# Mutating a minibinder against a Fusarium oxysporum DUF302 protein

The starting design was a 64-residue minibinder that laid two helices and a loop against a helical face of its target, a DUF302 domain-containing protein from Fusarium oxysporum.

Target sequence: MSSSEIELTAGELKELIEMNIKALYAFDKVRLFLVKRIEEASGRVLYGAGVATFPSTAETEIFLRSSGRRFTIESALEDILEQTMVKLSKEMLFPEWCVKVLNVNIAALYASMPVTKLFVCKRGELYVAGVATPHTCGHGSVLLKGIERTTAEGALESLLDETAKELTKEMNF

Starting binder: MDEYQPLALIVMRRLAGQLSREELREIAVAYFLVRDFYGKRPPTEQDEADVRAEASRWFDEVMP

Predicted structure:
């Protein structure tokens, strides 16, 4: 692995995770949280992340928690981002073979990019899915997105279509 | 997008240097499942077995 590869910043990762959280838990008060602790045996700083409800009068319910020993905020956030995408695919009944094809389309389409991430975002009553890359000149860049749909599943289907269309244009080279 | 079979070939060739032969085979199976069932009906276990057999025969032919 080259030290010159571009990685997503913590801020960029939080943006993508928050988009996925809004898609997964649109009707709940759900937040991404970070924890930092010092491992007693080693003196090393460890980071964790999770997704939880924070109700004013009830117990906090944790939906997701990063796993393992993680030495950077980015590593913990990357784990949560992956977990939210897995959960979106399962809970939205978007078939995993469709998710696999979508991810392969993205990898083939943007093979020259060091990092790309799939996201789903809810804005009002509509969902949109897209592909994002590291922040280079300002706000994180969206490389491609589908059409807004009334369900997260429909948004993912639209993005699948868009990635296939983009790759099909390349077939006629 | 009805062209998932030719699309599978493009993406498999582009990713061949990064993935094992068995990983590429699983990609072919996934693309054939999309071709046959996306926006139509859920595949049964028999449908999945039939698609795997067909995709594997095609894969062995085009990716020797």
């Amino acid at each position: 692995m080259s030290s010159s590869e571009i990685e997503l910043t913590a801020g960029e990762l939080k943006e993508l995770i928050e988009m996925n959280i809004k898609a997964l838990y649109a009707f709940d008060k759900v937040r991404l949280f970070l924890v930092k602790r010092i491992e007693e045996a080693s003196g090393r700083v460890l980071y964790g992340a999770g997704v939880a409800t924070f109700p004013s009068t009830a117990e906090t319910e944790i939906f997701l928690r990063s796993s393992g020993r993680r030495f950077t905020i980015e590593s913990a956030l990357e784990d949560i981002l992956e977990q939210t995408m897995v959960k979106l695919s399962k809970e939205m009944l978007f078939p995993e073979w469709c998710v696999k094809v979508l991810n392969v389309n993205i990898a083939a389409l943007y093979a020259s990019m060091p990092v790309t991430k799939l996201f789903v975002c809810k804005r009002g009553e509509l969902y949109v899915a897209g592909v994002a890359t590291p922040h280079t000149c300002g706000h994180g860049s969206v490389l491609l997105k589908g059409i807004e749909r009334t369900t997260a599943e429909g948004a993912l289907e639209s993005l699948l279509d868009e990635t296939a269309k983009e790759l099909t244009k390349e077939m006629n080279f | 997008m009805d062209e998932y079979q030719p699309l599978a070939l493009i993406v498999m060739r582009r990713l061949a240097g990064q993935l094992s032969r068995e990983e590429l085979r699983e990609i072919a199976v996934a693309y054939f499942l999309v071709r046959d069932f996306y926006g139509k009906r859920p595949p049964t276990e028999q449908d999945e077995a039939d698609v795997r057999a067909e995709a594997s025969r095609w894969f062995d032919e085009v990716m020797p």

On binder helix 1, Y4, P6, L7, I10 and V11 covered a hydrophobic patch made of target V101, V104, A108, A164, L167 and M171, while R14 reached target E170. Helix 2 ran along the target from W97 to N105, and the following loop put Y38 near target E157. All structures and effects on binding here are computed predictions, plausible guesses rather than measurements.

## Y31W

The modelled interaction got weaker with Y31W. On helix 2, the tyrosine had rested against target V101 and V104 and hydrogen-bonded to N105. Tryptophan is bulkier and lacks the hydroxyl, either of which may matter, but the mutant could not be placed reliably.

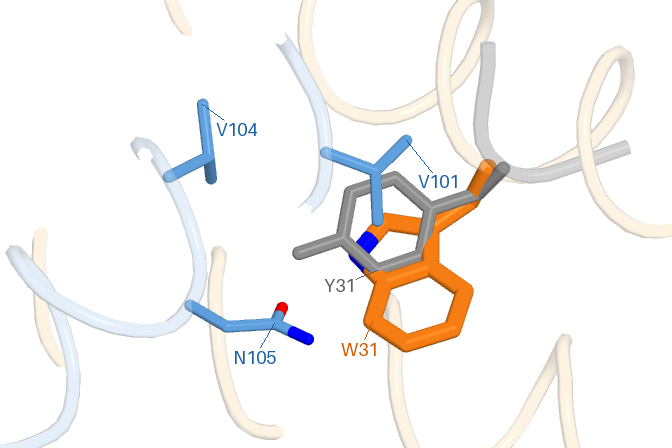
Y31W beside target V101, V104 and N105, with the old side chain gray, the new one orange and target residues blue. Each close-up shows one of several predicted models, with close polar atoms joined by dashes; the discussion ignores those that don't recur across predictions.

## L7V, I27L and Y31L

Together, L7V, I27L and Y31L were predicted to bind far more weakly. Binder L7 had touched target A164 and L167, and both I27 and Y31 had met V104. No dependable pose emerged; reshaping these contacts while removing the hydrogen bond to N105 may have been too much.

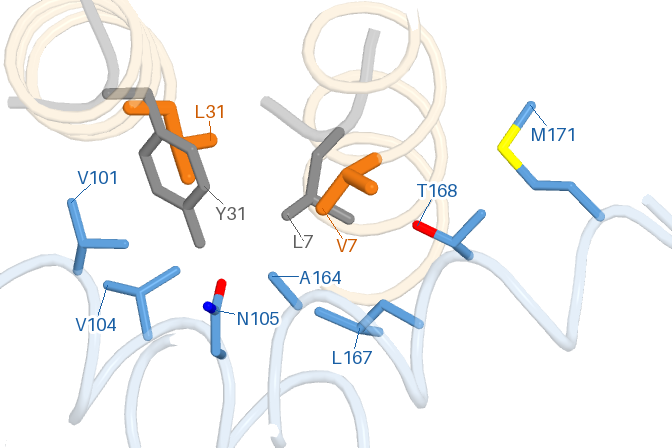
L7V and Y31L with target V101, V104, N105, A164 and L167.

## L7F

L7F weakened predicted binding and left the pose uncertain. A rigid ring on helix 1 may fit poorly where leucine had lain against target A164 and L167.

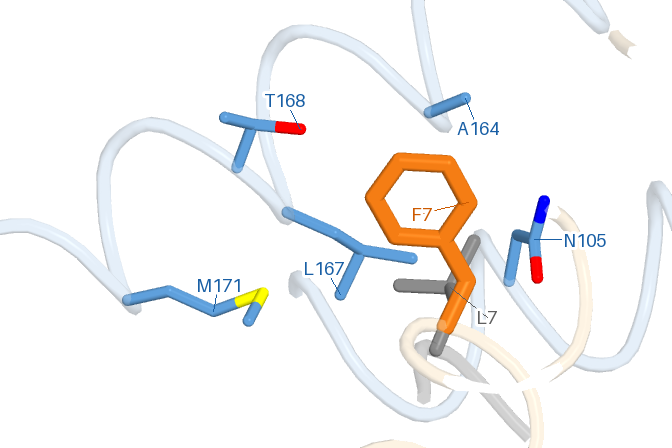
L7F near target A164, L167, T168 and M171.

## I27F, Y31R and L33R

Predicted affinity fell sharply with I27F, Y31R and L33R. The original helix 2 residues had covered target V104, V101 and W97. Putting two charges over that nonpolar surface was plausibly costly, though the mutant had no trustworthy pose to show it.

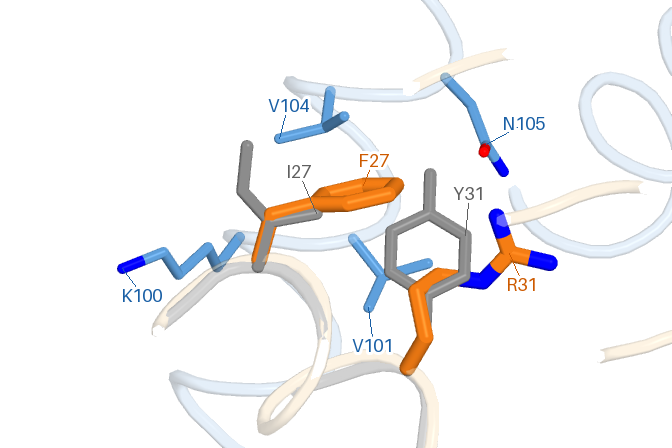
Y31R and I27F, laid onto the earlier pose, near target K100, V101, V104 and N105.

## R14F, E26I and L33K

The mutant carrying R14F, E26I and L33K also had a much weaker modelled interaction, with no settled placement. Binder R14 had hydrogen-bonded to the target's A108 backbone and paired with E170, and phenylalanine can do neither. Binder E26 had only grazed K100, while L33 had leaned on W97. Their separate effects were unresolved.

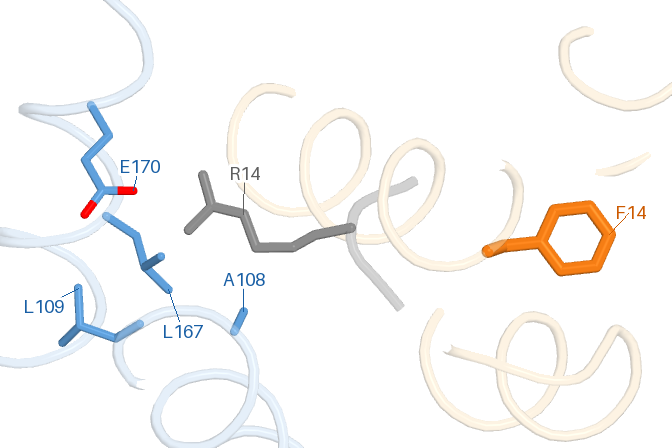
R14F, superposed on the earlier pose, with target A108, L109, L167 and E170.

## R14M, E26A and P43I

Binding was predicted to weaken with R14M, E26A and P43I. Methionine cannot supply arginine's salt bridge, and the loop proline had touched target W97. Either change could have contributed, but the new contacts were too uncertain to read.

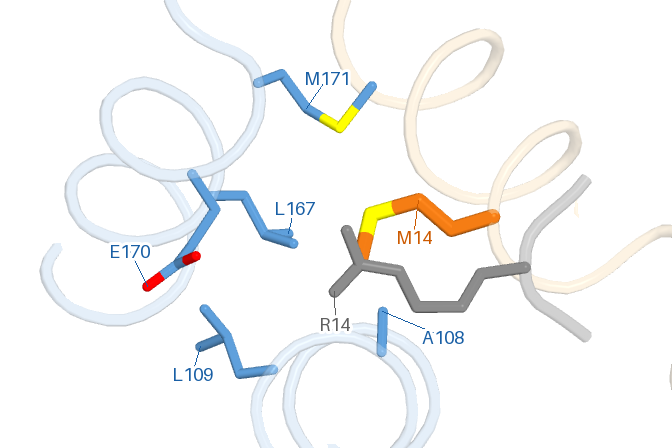
R14M near target A108, L167, E170 and M171.

## Y31L

On its own, Y31L gave a weaker modelled interaction and no clear pose. With both tryptophan and leucine falling short, hydrophobicity alone seemed insufficient here, and tyrosine's shape and bond to target N105 probably counted.

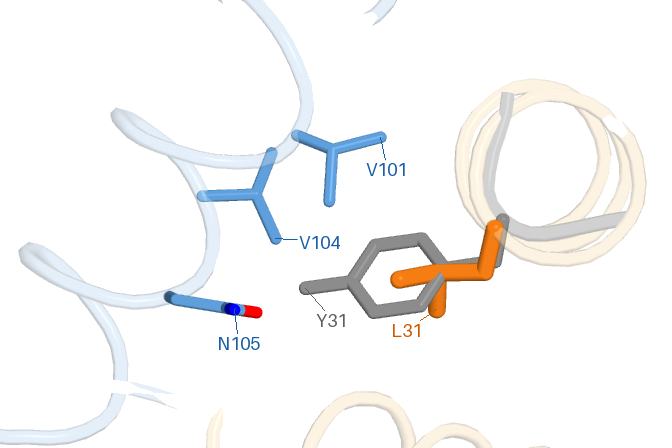
Y31L with target V101, V104 and N105.

## M12R

M12R was predicted to bind more weakly. This helix 1 methionine had made no consistent contact with the target, and the mutant's placement was doubtful, so contacts do not explain the loss.

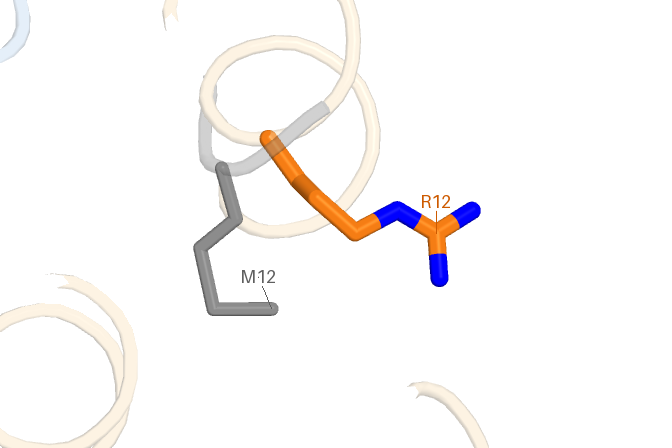
M12R, with no target residue near enough to draw.

## Y38N

Y38N lowered predicted affinity. The loop tyrosine had lain against target E157 and L160. Asparagine may be too short to reach that surface, although no reliable pose was available to check.

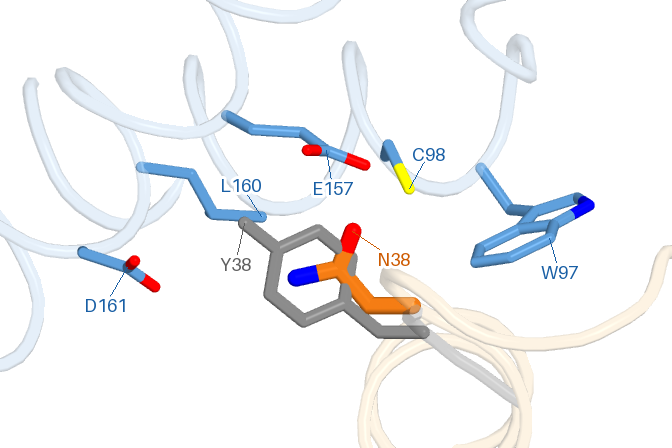
Y38N near target E157, L160 and D161.

## Y38R

Y38R made the modelled interaction stronger. Arginine traded the ring's contacts with target E157 and L160 for a salt bridge to D161, suggesting that a long, positive side chain suits this acidic edge. This mutant replaced the starting design as the current lead.

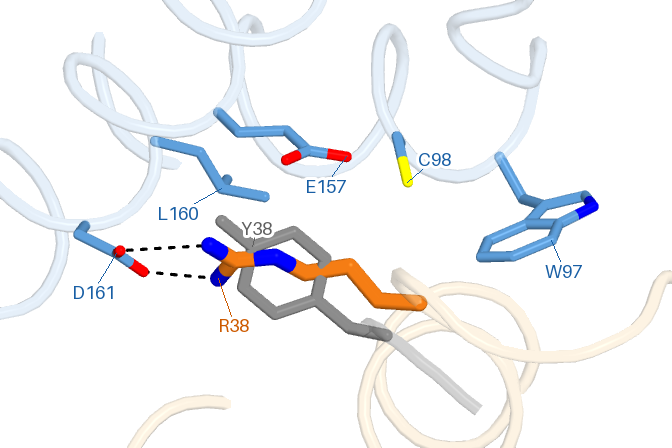
Y38R near target E157, L160 and D161.

## I10W

Added to the Y38R lead, I10W left predicted binding about the same. Isoleucine on helix 1 had touched target M171, and tryptophan spread onto L167 and E170 as well. The broader contact brought no clear gain, and the mutation was not kept.

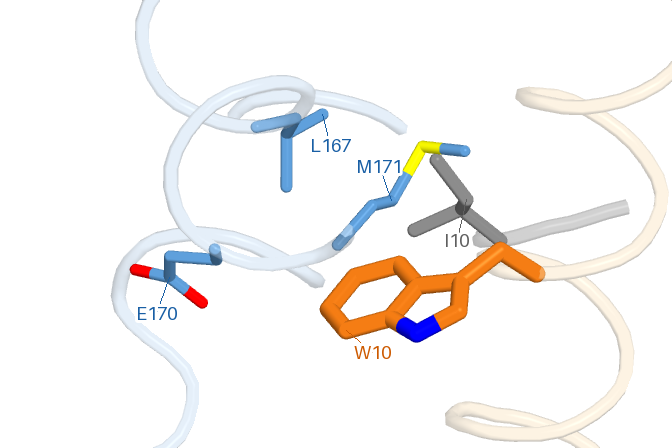
I10W with target L167, E170 and M171.

## P6K

With P6K, the modelled interaction got weaker. In the current lead, P6 no longer held a steady target contact, whereas lysine reached target F173. That does not explain the loss; perhaps proline helped shape the start of helix 1.

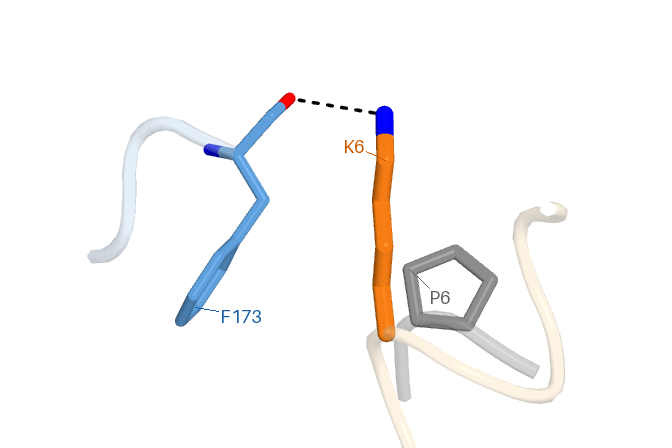
P6K beside target F173.

## R38K

R38K was predicted to bind about as tightly as the current lead. Lysine kept the salt bridge to target D161 and added one to E157, so positive charge with enough reach seemed to be what mattered. Arginine stayed.

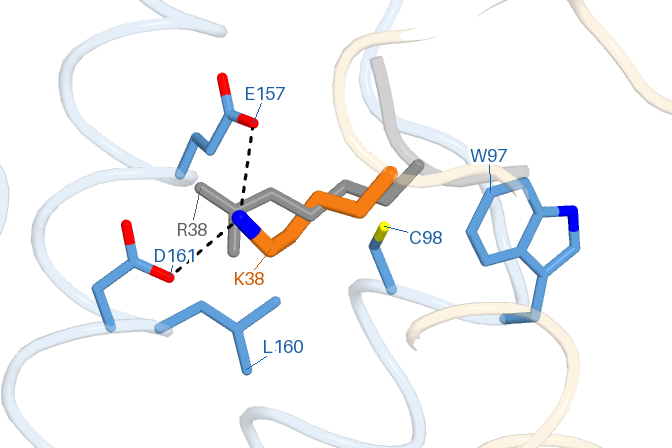
R38K near target E157, L160 and D161.

## I10V

Predicted affinity hardly moved with I10V, and the lead was unchanged. Valine still met target M171, so position 10 appeared to tolerate both smaller and larger hydrophobic side chains.

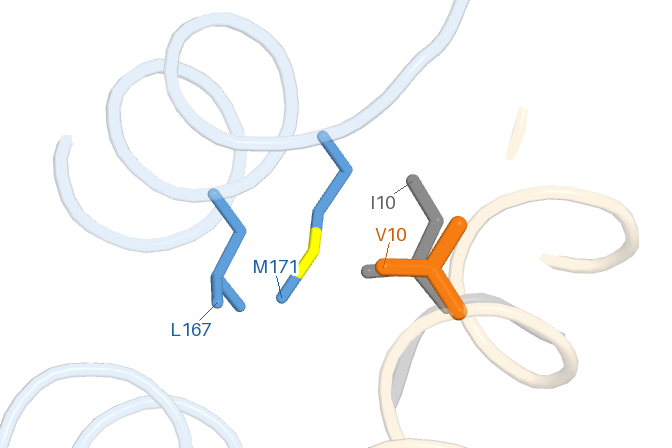
I10V with target L167 and M171.

## V11L

V11L made little difference to modelled binding and was not carried forward. Valine had sat against target V104 and A108; leucine only brushed those, N105 and M171. Binder R14 lost its hold on A108 and E170, while binder V34 gained contact with L160, perhaps in compensation.

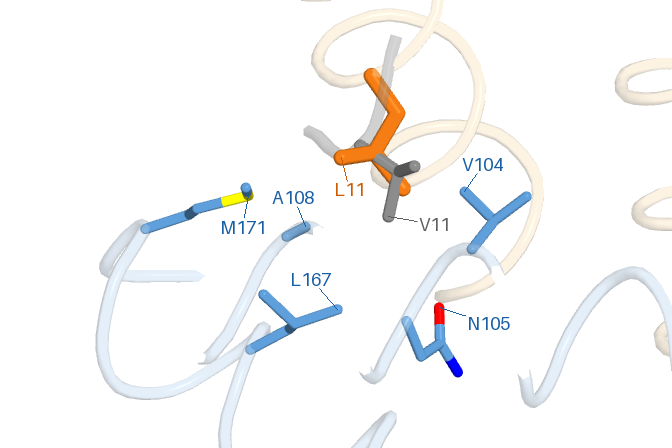
V11L among target V104, N105, A108 and M171.

## V11L, A30V and R38K

Combining V11L, A30V and R38K made the modelled interaction far weaker, with no credible pose. V11L and R38K had each been neutral alone. That casts suspicion on A30V, which added a branched side chain where helix 2 met target K100, but the mutations may also have been incompatible with one another.

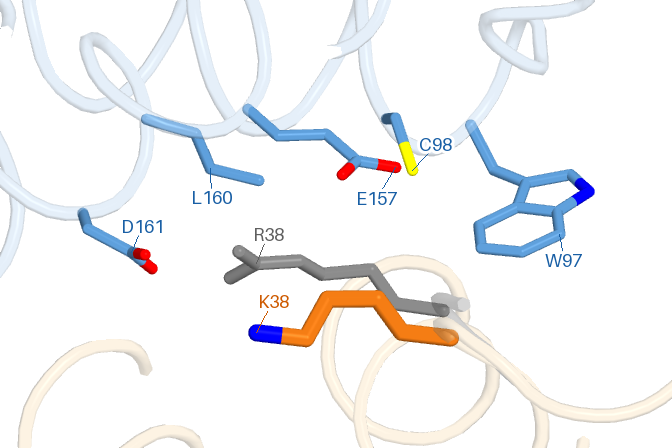
R38K, laid onto the earlier pose, near target E157, L160 and D161.

## R14L, A30Y and R38Y

The R14L, A30Y and R38Y mutant was predicted to bind more weakly. Binder L14 still touched target A108 but lacked the backbone hydrogen bond and the E170 salt bridge. Y30 reached target W97 as well as K100, and the restored Y38 lay against W97, C98, E157 and L160, giving up the pairing with D161. Binder V11 also lost V104. The added aromatic contacts apparently did not repay these losses.

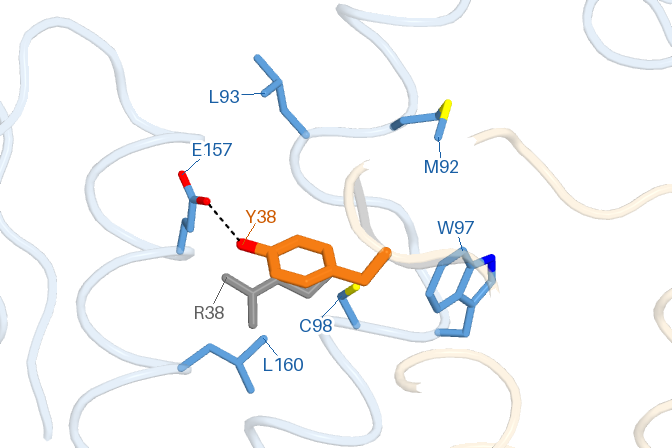
R38Y, with the old binder laid onto the new pose, near target W97, C98, E157 and L160.

## V34A

V34A reduced predicted affinity. Valine on helix 2 had nestled among target W97, C98 and V101, whereas alanine reached only W97, probably leaving a gap in the hydrophobic interface.

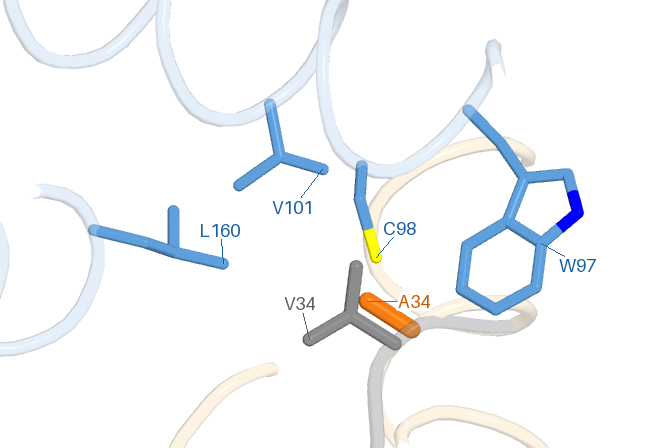
V34A with target W97, C98, V101 and L160.

## L7K, I10W and L33F

The L7K, I10W and L33F mutant was predicted to bind far more tightly and became the current lead. Binder K7 kept leucine's contacts with target A164 and L167, added M171 and hydrogen-bonded to T168, as befits a hydrocarbon stem with a polar tip. W10 covered target A108, L167, E170 and M171, and F33 stayed against W97, now ring to ring.

Elsewhere, binder V11 gained target L167, while R14 lost its salt bridge to E170, Y31 lost V104 and P43 lost W97. Since I10W alone had been neutral, the gain presumably needed L7K, L33F or some cooperation among the three.

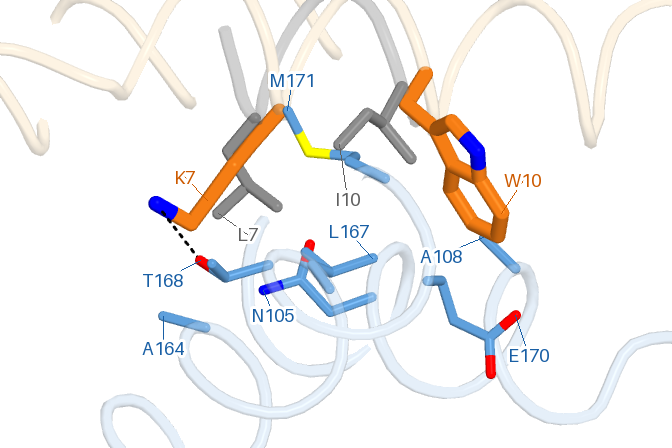
L7K and I10W with target A108, A164, L167, T168, E170 and M171.

## The design with L7K, I10W, L33F and Y38R

The best design overall carried these four mutations and was predicted to bind far more tightly than the start, with a confidently modelled interface.

Final binder: MDEYQPKALWVMRRLAGQLSREELREIAVAYFFVRDFRGKRPPTEQDEADVRAEASRWFDEVMP

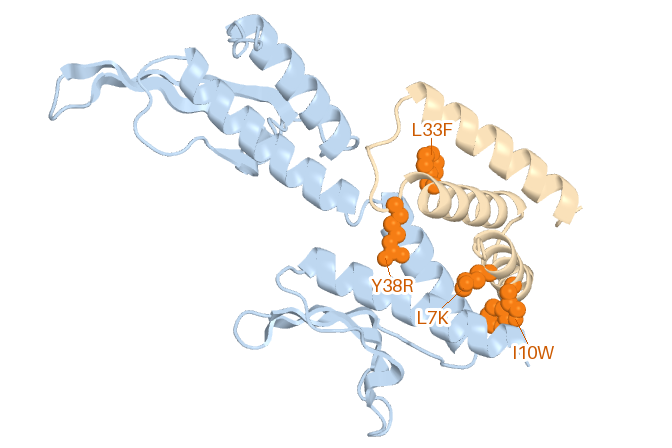
The whole final complex, with the target pale blue, the binder pale orange and the side chains changed by L7K, I10W, L33F and Y38R as orange spheres.

## What this target wants from a binder

The predictions favor a closely fitted hydrophobic core bordered by specific polar contacts. On helix 2, that means F33, V34 and F37 around target W97, with valine also reaching C98 and V101, and Y31 bonded to N105. In the loop, they favor arginine or lysine at 38, facing target E157 and D161, the only gain traced to a single mutation.

On helix 1, they favor hydrophobic residues at 10 and 11 over target V104, A108, L167 and M171. K7, reaching target T168, is supported as a set with W10 and F33. R14, bonded to the target's A108 backbone, looks worth keeping, though it was never replaced alone and its salt bridge appeared dispensable.

The predictions argue against tryptophan or leucine at 31, alanine at 34, asparagine at 38, phenylalanine at 7 and the combinations that put charges on helix 2's nonpolar face. Positive charge was no general remedy: at binder positions 6 and 12, where no acidic partner was seen, it weakened the modelled interaction.